Client: The target is the type IV secretion system protein VirB1 from Pseudomonadota: MDFIALAHECAPSVAHETIVAIVKHESRLNPFAVGINGGTRISRQPNNQEEAIAIAEKLIAMGISIDMGLAQINSNNLKKLGLSVAEVFEPCNNLRAAEKVLHWCYDPAAKKHGSGQVALQAALSCYNTGNYSRGLSNGYVVSIYQIAAQ

My starting minibinder is: MSDEIELEMPLRALGKIELYNTEAGRNLREKLEDAARLLSEPNLPSPDKRVRSYLIDANGDKYLFRFERYEKDGEPWVRVRIRKV

Predicted starting complex, target first:
Amino acid sequence: MDFIALAHECAPSVAHETIVAIVKHESRLNPFAVGINGGTRISRQPNNQEEAIAIAEKLIAMGISIDMGLAQINSNNLKKLGLSVAEVFEPCNNLRAAEKVLHWCYDPAAKKHGSGQVALQAALSCYNTGNYSRGLSNGYVVSIYQIAAQ
Amino acid sequence: MSDEIELEMPLRALGKIELYNTEAGRNLREKLEDAARLLSEPNLPSPDKRVRSYLIDANGDKYLFRFERYEKDGEPWVRVRIRKV
């Protein structure tokens, strides 16, 4: 899978280095990744899209918030994004969703700090934690910048 | 394609699982809190005291959650096995 081409096609308003760094950090390029909040691990990750959808739907039905696919889109966002579980595991839909979530975070940060790197760092923190500062202190933002510089 | 889901986490993380504010999520939170409390007791002397099982209703289905405490990396951990019944 050509992730640079996918980023240009599906998340064109975000620098492809940023989107690719997010995907590398969040799922290690695994389109079938299913995550639960930090420290919780699914013992056997799904090996294909059908398995990923089945596990995700079961966990959501039980009331568990999960992260899905390449950019680890949270299940709490599906309704606002207008996506089903099956749709969010599609690579292009996943990256398009990541672009939208990043904009939801970036636009208020840019309004407060002005456009630029401070707003971007706050937006990445928000993407990671829903909080504009915890992703800075937990090392997430530094990790994204390090991956993007490679 | 297993019909059983297995989760692993430090015991201290059990109450931190993010849940929806739905009937299923509220039912599960109650059971997670109960399991966290009971499995946190020091010096659990027997294997049967390291396990808690709950039936949880979710969207018209019933799921059996089995929480098993074990030791890993110098701290207590929990294995959660979930199957539809």

Consultant: Every structure and binding effect we discuss is a computational prediction, not a measurement.

Client: The first candidate is M1S/E18D/V51T. Binder Met1 rests on target Glu51, Glu18 pairs backbones with target Ser65, and Val51 has no steady contact. True or false: it binds less well than the start.

Consultant: False; it is predicted to bind better and becomes the current lead. Ser1 and Thr51 make no lasting contact, while Asp18 keeps the pairing and adds a backbone hydrogen bond to target Asn37. The shorter acid may fit better, though none of the substitutions is tested alone.

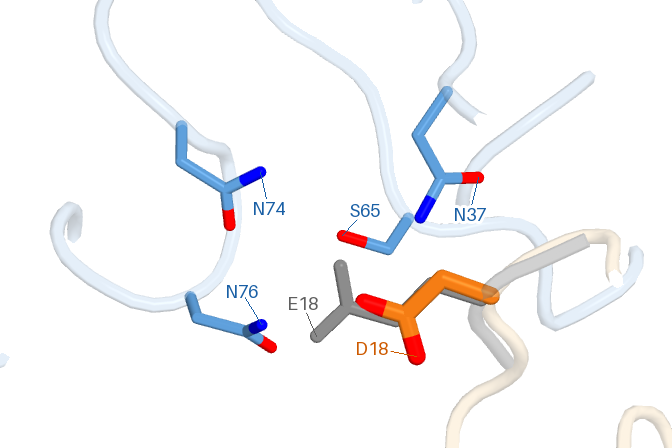
E18D beside target Asn37 and Ser65, with the old side chain gray, the new one orange and target residues blue. Dashes in these pictures mark polar contacts in a single prediction; the description keeps to bonds found in a majority of the models.

Client: Give me a call on E6D/D18L/Y20F: keep, cut or indifferent? Binder Glu6 pairs backbones with target Ser43, Asp18 holds target Asn37 and Ser65, and Tyr20 lies across target Ile60, Gly63, Ile64, Ser65 and Asn76, hydrogen-bonding to Ser75.

Consultant: Cut; predicted binding worsens sharply. Asp6 gains a hydrogen bond to target Ser43, but Leu18 keeps only its backbone pairing, and Phe20 lacks the hydroxyl for target Ser75. Leucine probably suits this polar spot poorly.

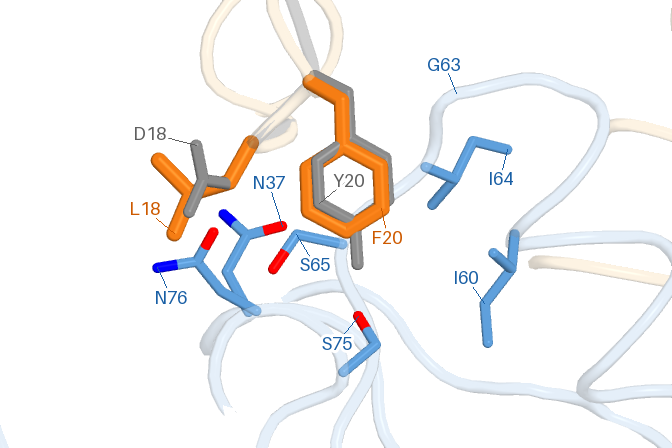
Y20F and D18L near target Asn37, Ser65 and Ser75.

Client: Say what L7D/Y20I/G25A does to the interaction. Binder Leu7 sits against target Ile36, Thr40 and Ile42, Tyr20 covers the loop around target Gly63, and Gly25 grazes target Met62 and Gly63.

Consultant: It loosens the predicted interaction greatly, and no reliable bound arrangement emerges. With no new contacts to read, I can only suspect the cost of burying Asp7's charge between two target isoleucines.

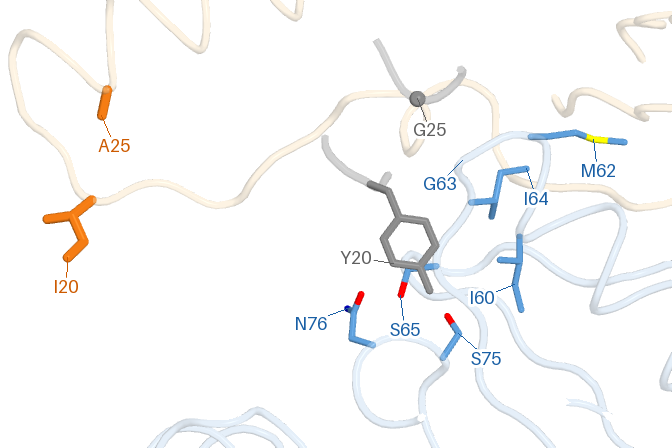
Y20I and G25A laid onto the earlier design's pose, near target Met62, Gly63 and Ile64.

Client: Should D3Q/E6D/A24G be considered a gain-of-binding variant? Binder Asp3 skims target Lys58, Glu6 pairs with target Ser43, and Ala24 rests on target Met62.

Consultant: No, it loses binding in the model. Asp6 again adds a hydrogen bond, but Gln3 has no steady partner and Gly24 hardly reaches target Met62. Glycine removes a nonpolar contact and may also destabilize the binder's helix.

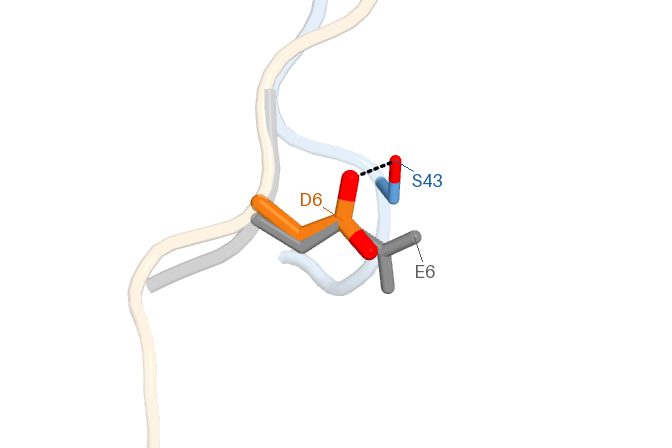
E6D beside target Ser43.

Client: What would you expect I5F/E6S/I17Y to do to binding strength? Binder Ile5 lies on target Lys58 and Leu59, Glu6 on target Ser43, and Ile17 brushes target Ile36, Asn37, Thr40 and Ile64.

Consultant: Probably weaken it a lot. Phe5 extends to target Met62 and Tyr17 meets target Thr40, but Ser6 retains only its backbone pairing, and binder Asp18 loses target Asn37. The two rings may crowd the interface.

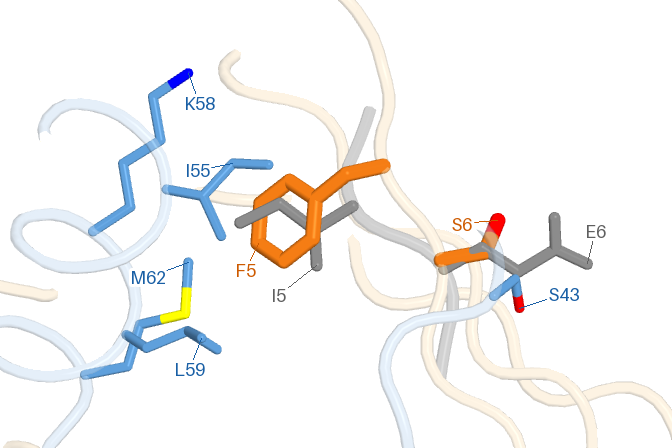
I5F and E6S with target Ser43, Lys58, Leu59 and Met62.

Client: Next is E8Y/A24V/L28I. Binder Glu8 pairs backbones with target Arg41 and hydrogen-bonds to target Ser43; Ala24 touches target Met62, and Leu28 target Ile64. True or false: it falls behind the current lead.

Consultant: True, it is predicted to bind far less well. Tyr8 lies against target Arg41 and Ser43 without the Ser43 hydrogen bond. Val24 stays on target Met62, and Ile28 shifts there from Ile64, which binder Tyr20 also releases. Uncovering that isoleucine may be costly.

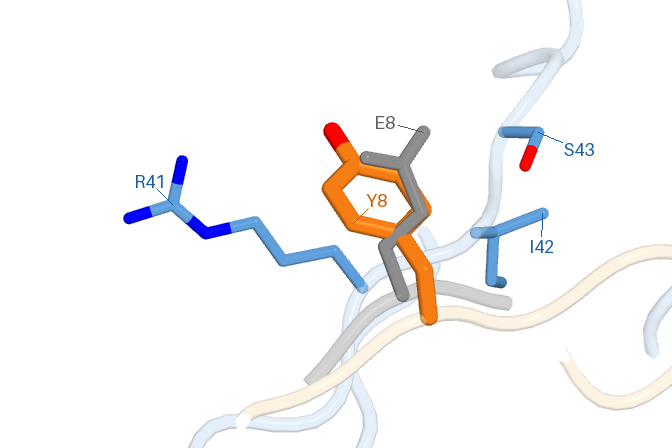
E8Y with target Arg41, Ile42 and Ser43.

Client: Keep, cut or indifferent on E6Q/E8W/F65V? Binder Glu6 and Glu8 run along target Ser43 and Arg41, and Phe65 presses on target Met62.

Consultant: Cut; computed binding worsens. Both backbone pairings survive, but the other hydrogen bonds to target Ser43 go, and Val65 scarcely reaches target Met62. Trp8's new packing on target Arg41 and Ser43 apparently cannot compensate.

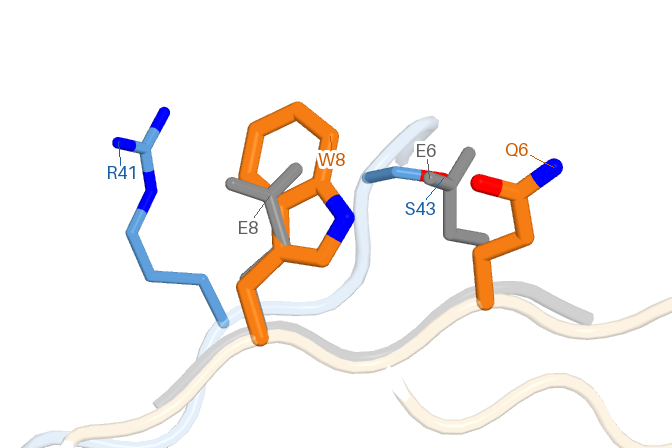
E8W and E6Q beside target Arg41 and Ser43.

Client: What does I5M/E8D/A58G do to the interaction? Binder Ile5 contacts target Lys58 and Leu59, Glu8 bonds to target Arg41 and Ser43, and Ala58 touches target Met62.

Consultant: It loosens it considerably, by prediction. Met5 adds target Ile55, but Asp8 loses the backbone pairing with target Arg41, and both Gly58 and binder Ala24 fall back from target Met62. Fraying at two separate anchors is a plausible cause.

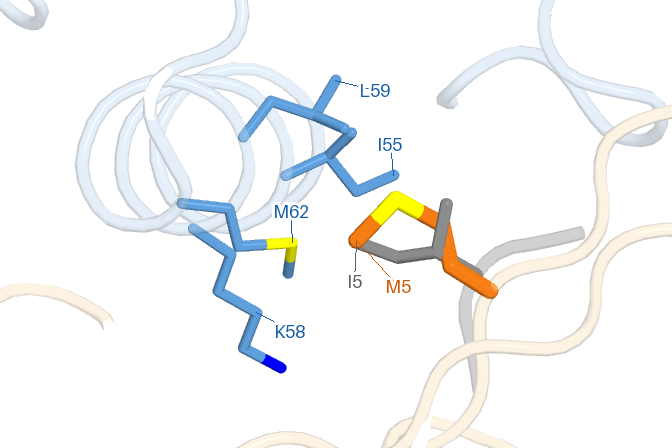
I5M among target Ile55, Lys58, Leu59 and Met62.

Client: Does D18E/T22N/N27T gain binding? Binder Asp18 holds target Asn37 and Ser65, Thr22 grazes target Gly63, and Asn27 has no steady partner.

Consultant: No, predicted binding is neutral, so the current lead stays. Glu18 keeps target Ser65 and loses Asn37, while the other two positions remain peripheral. The Asn37 bond looks dispensable here, perhaps offset by a new one from binder Asn59 to the backbone of target Ala61.

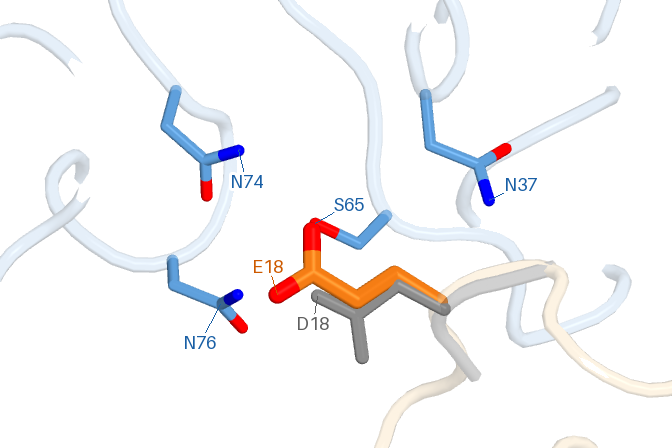
D18E near target Asn37 and Ser65.

Client: What do you expect from G25A/Y63W/F65K? Binder Gly25 skims target Met62 and Gly63, while Tyr63 and Phe65 both lean on that methionine.

Consultant: Probably much weaker binding. Ala25 meets target Gly63 and Trp63 spans target Lys58 and Met62, but Lys65 makes no lasting contact and binder Ala24 loses Met62. A charge likely makes a poor lining for the hydrophobic pocket around the methionine.

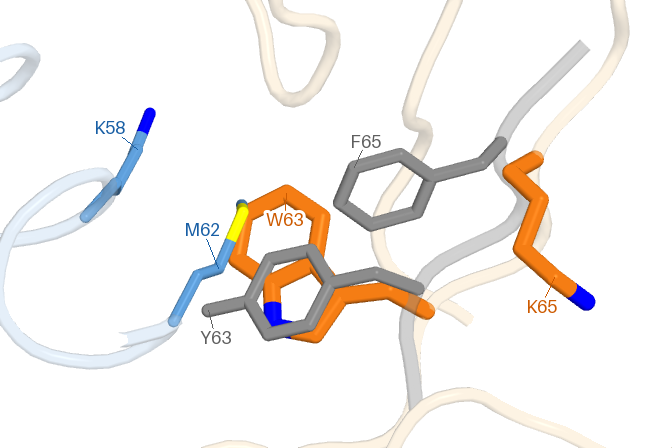
Y63W and F65K with target Lys58 and Met62.

Client: In M9Q/E41K/P47L, binder Met9 starts out on target Thr40, while Glu41 and Pro47 have no steady contact. True or false: binding drops.

Consultant: True, and the predicted drop is large. Gln9 keeps its packing and adds a hydrogen bond to target Thr40, and the other two still make no contact. Binder Asp18 loses target Asn37 and Ala24 loses target Met62, but the contacts don't readily explain so big a fall.

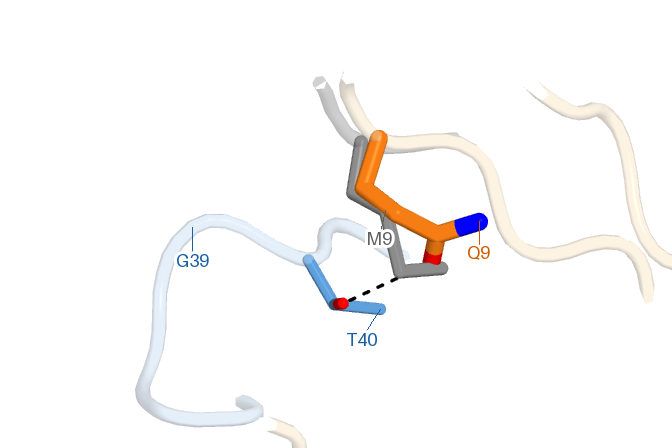
M9Q beside target Gly39 and Thr40.

Client: Your call on I5L/A13V/L28G? Binder Ile5 sits on target Lys58 and Leu59, Ala13 brushes target Gly38, and Leu28 covers target Ile64.

Consultant: Cut; modelled binding is far worse. Val13 settles on target Gly38, but Leu5 keeps only target Leu59, Gly28 touches nothing steadily, and binder Ala24 leaves target Met62. Replacing a helix leucine with glycine probably opens a cavity and loosens the helix.

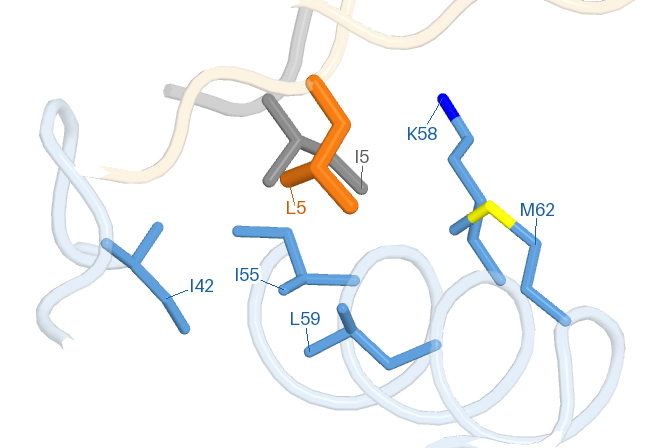
I5L near target Ile55, Lys58 and Leu59.

Client: Say what E6L/E8P/D18N does. Binder Glu6, Glu8 and Asp18 pair backbones with target Ser43, Arg41 and Ser65, respectively.

Consultant: It greatly loosens the predicted interaction. Leu6 and Asn18 keep their pairings, though Asn18 loses target Asn37. Pro8 loses its pairing and merely rests on target Ser43. Proline has no backbone NH to donate, so it likely disrupts the strand; binder Ile5 and Leu7 shed contacts too.

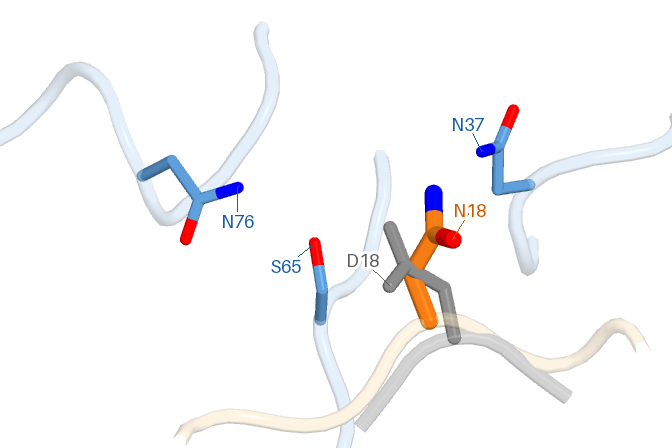
D18N with target Asn37, Ser65 and Asn76.

Client: Is L19E/A24S/A58L a gain-of-binding variant? Binder Leu19 lies on target Ile64, and Ala24 and Ala58 on target Met62.

Consultant: No, it is predicted to lose heavily. Leu58 stays on target Met62, but Glu19 and Ser24 make only glancing contacts, and binder Phe65 loses the methionine. Polar side chains seem ill suited to covering these two greasy target residues.

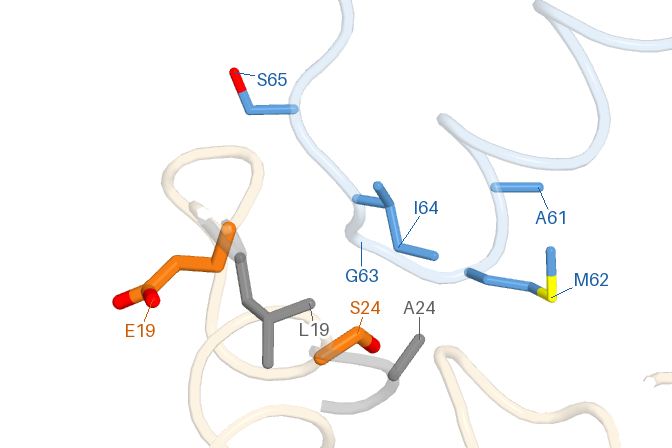
L19E and A24S near target Met62, Gly63 and Ile64.

Client: How would A13S/Y20R/L28I affect binding strength? Binder Ala13 grazes target Gly38, Tyr20 spreads over the loop around target Gly63, and Leu28 meets target Ile64.

Consultant: Probably weaken it. Ser13 has no steady contact. Arg20 keeps target Gly63 and hydrogen-bonds to target Asn76, giving up the ring's other contacts. Ile28 again trades target Ile64 for Met62, and binder Ala24 loses Met62, so disturbed helix packing may contribute.

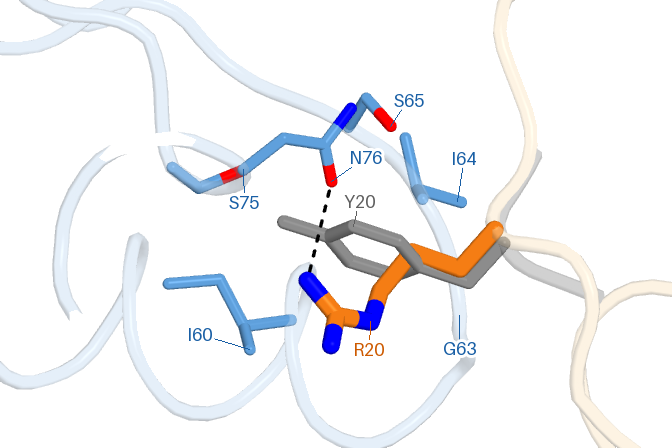
Y20R with target Gly63, Ser75 and Asn76.

Client: Consider E8Q/M9Q/Y63M. Binder Glu8 bonds to target Arg41 and Ser43, Met9 touches target Thr40, and Tyr63 touches target Met62. True or false: it binds less well than the current lead.

Consultant: False; it is predicted to bind about as well, and the current lead stands. Gln8 preserves both bonds, Gln9 adds one to target Thr40, and Met63 still covers target Met62. Position 8 apparently needs no charge, and Gln9 seems unlikely to explain the earlier fall alone.

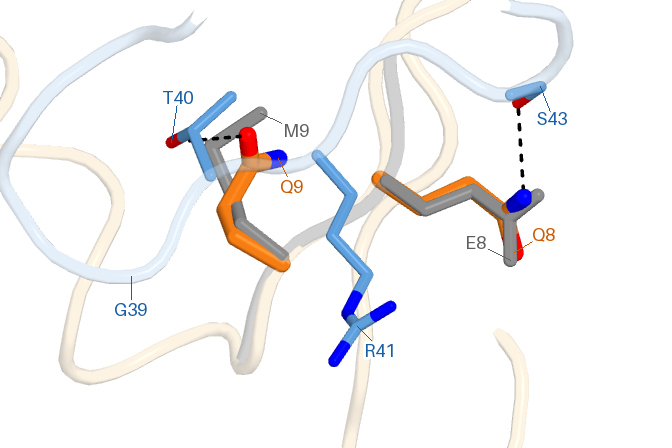
E8Q and M9Q along target Thr40, Arg41 and Ser43.

Client: Keep, cut or indifferent on A13E/D18R/A58K? Binder Ala13 skims target Gly38, Asp18 holds target Asn37 and Ser65, and Ala58 rests on target Met62.

Consultant: Cut; predicted binding worsens. Glu13 stays marginal, Arg18 forms a salt bridge with target Asp67, and Lys58 of the binder hydrogen-bonds to target Ala61's backbone. However, binder positions 24 and 58 both release target Met62, and exposed polar bonds may not repay that lost packing.

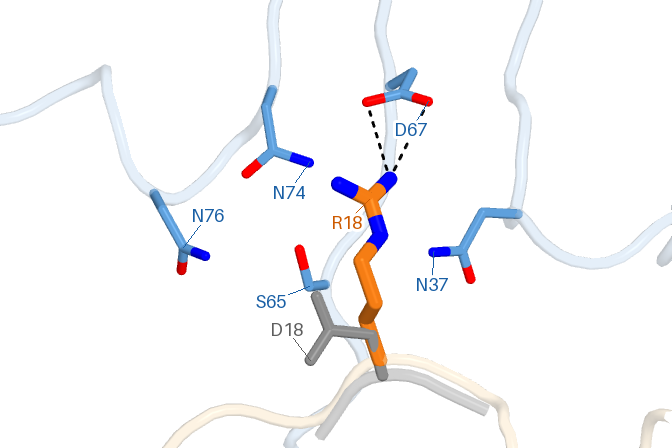
D18R near target Asn37, Ser65 and Asp67.

Client: What does L19S/A58F/F65M do to the interaction? Binder Leu19 covers target Ile64, while Ala58 and Phe65 flank target Met62.

Consultant: It loosens it in the model. Phe58 lies on target Ala61 and Met62, but Ser19 only brushes target Ile64, and binder Met65, Ala24 and Tyr63 all lose Met62. One added ring apparently cannot replace a pocket of several side chains.

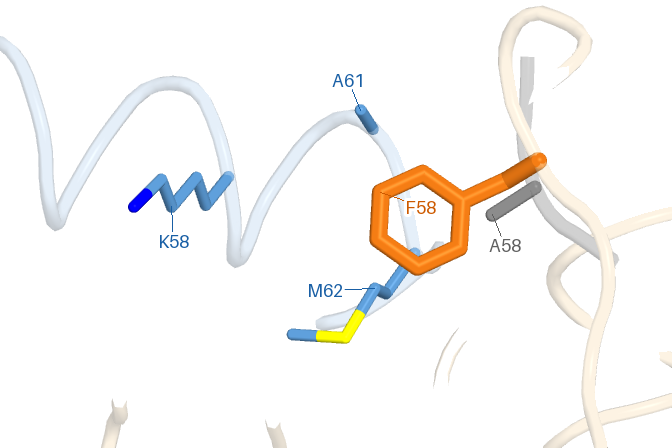
A58F with target Lys58, Ala61 and Met62.

Client: Should Y20D/S53F/K84Q count as gaining binding? Binder Tyr20 pairs backbones with target Gly63, packs around it and hydrogen-bonds to target Ser75; Ser53 and Lys84 have no steady contact.

Consultant: Yes, it gains predicted binding and becomes the current lead. Asp20 keeps only target Gly63, and Phe53 and Gln84 make no lasting contact. Meanwhile, binder Leu55 and Asp57 close on target Met62, with Asp57 also reaching Ala61. The binder may seat more snugly there, though no single substitution can take the credit.

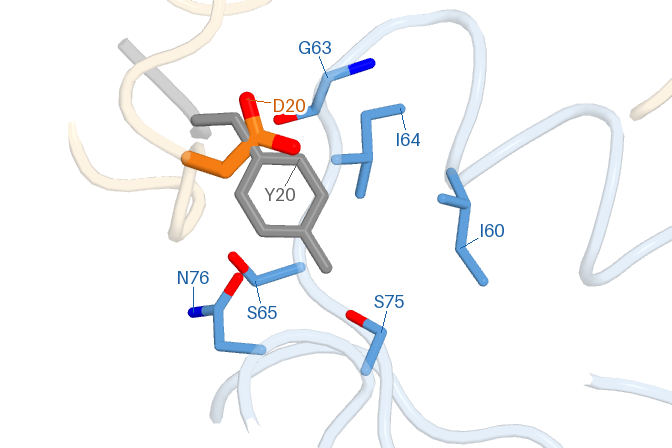
Y20D near target Ile60, Gly63 and Ser75.

Client: Which design is best overall?

Consultant: That one, carrying M1S/E18D/V51T and Y20D/S53F/K84Q. It is predicted to bind far better than the start, with a confidently modelled interface: SSDEIELEMPLRALGKIDLDNTEAGRNLREKLEDAARLLSEPNLPSPDKRTRFYLIDANGDKYLFRFERYEKDGEPWVRVRIRQV

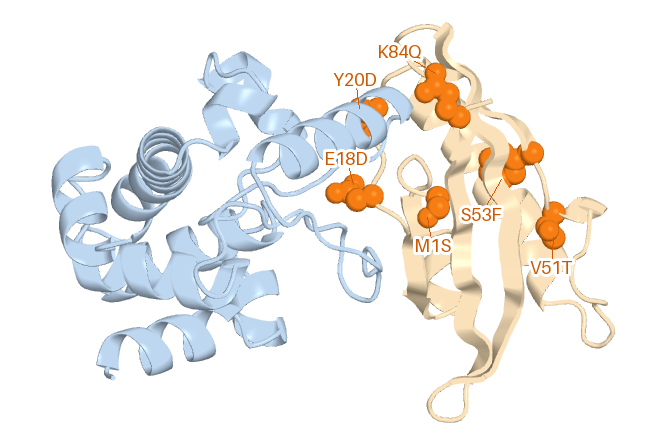
The whole final complex, target pale blue and binder pale orange, with side chains that differ from the start as orange spheres.

Client: So what does this target want from a binder?

Consultant: The predictions favor a largely nonpolar pocket around target Met62, built from binder Ala24, Leu55, Tyr63, Phe65 and Ile82, with Asp57 and Ala58 by target Ala61. Methionine appears acceptable at binder position 63. Binder Leu19 and Leu28 cover target Ile64.

They also favor a binder strand that pairs with target Ser43 and Arg41 through positions 6 and 8, with glutamate at 6 and glutamate or glutamine at 8. Hydrophobic Ile5 faces target Ile55, Lys58 and Leu59, and Leu7 faces target Ile36, Thr40 and Ile42. Binder positions 18 and 20 pair backbones with target Ser65 and Gly63; an acid suits 18, and 20 needs no ring.

Because substitutions come in groups, the warnings are inferences: avoid proline in the paired strand, glycine at the helix contacts, and polar or charged residues at binder positions 7, 19, 24 and 65. Extra rings or salt bridges don't pay in these models when the packing on target Met62 and Ile64 gives way.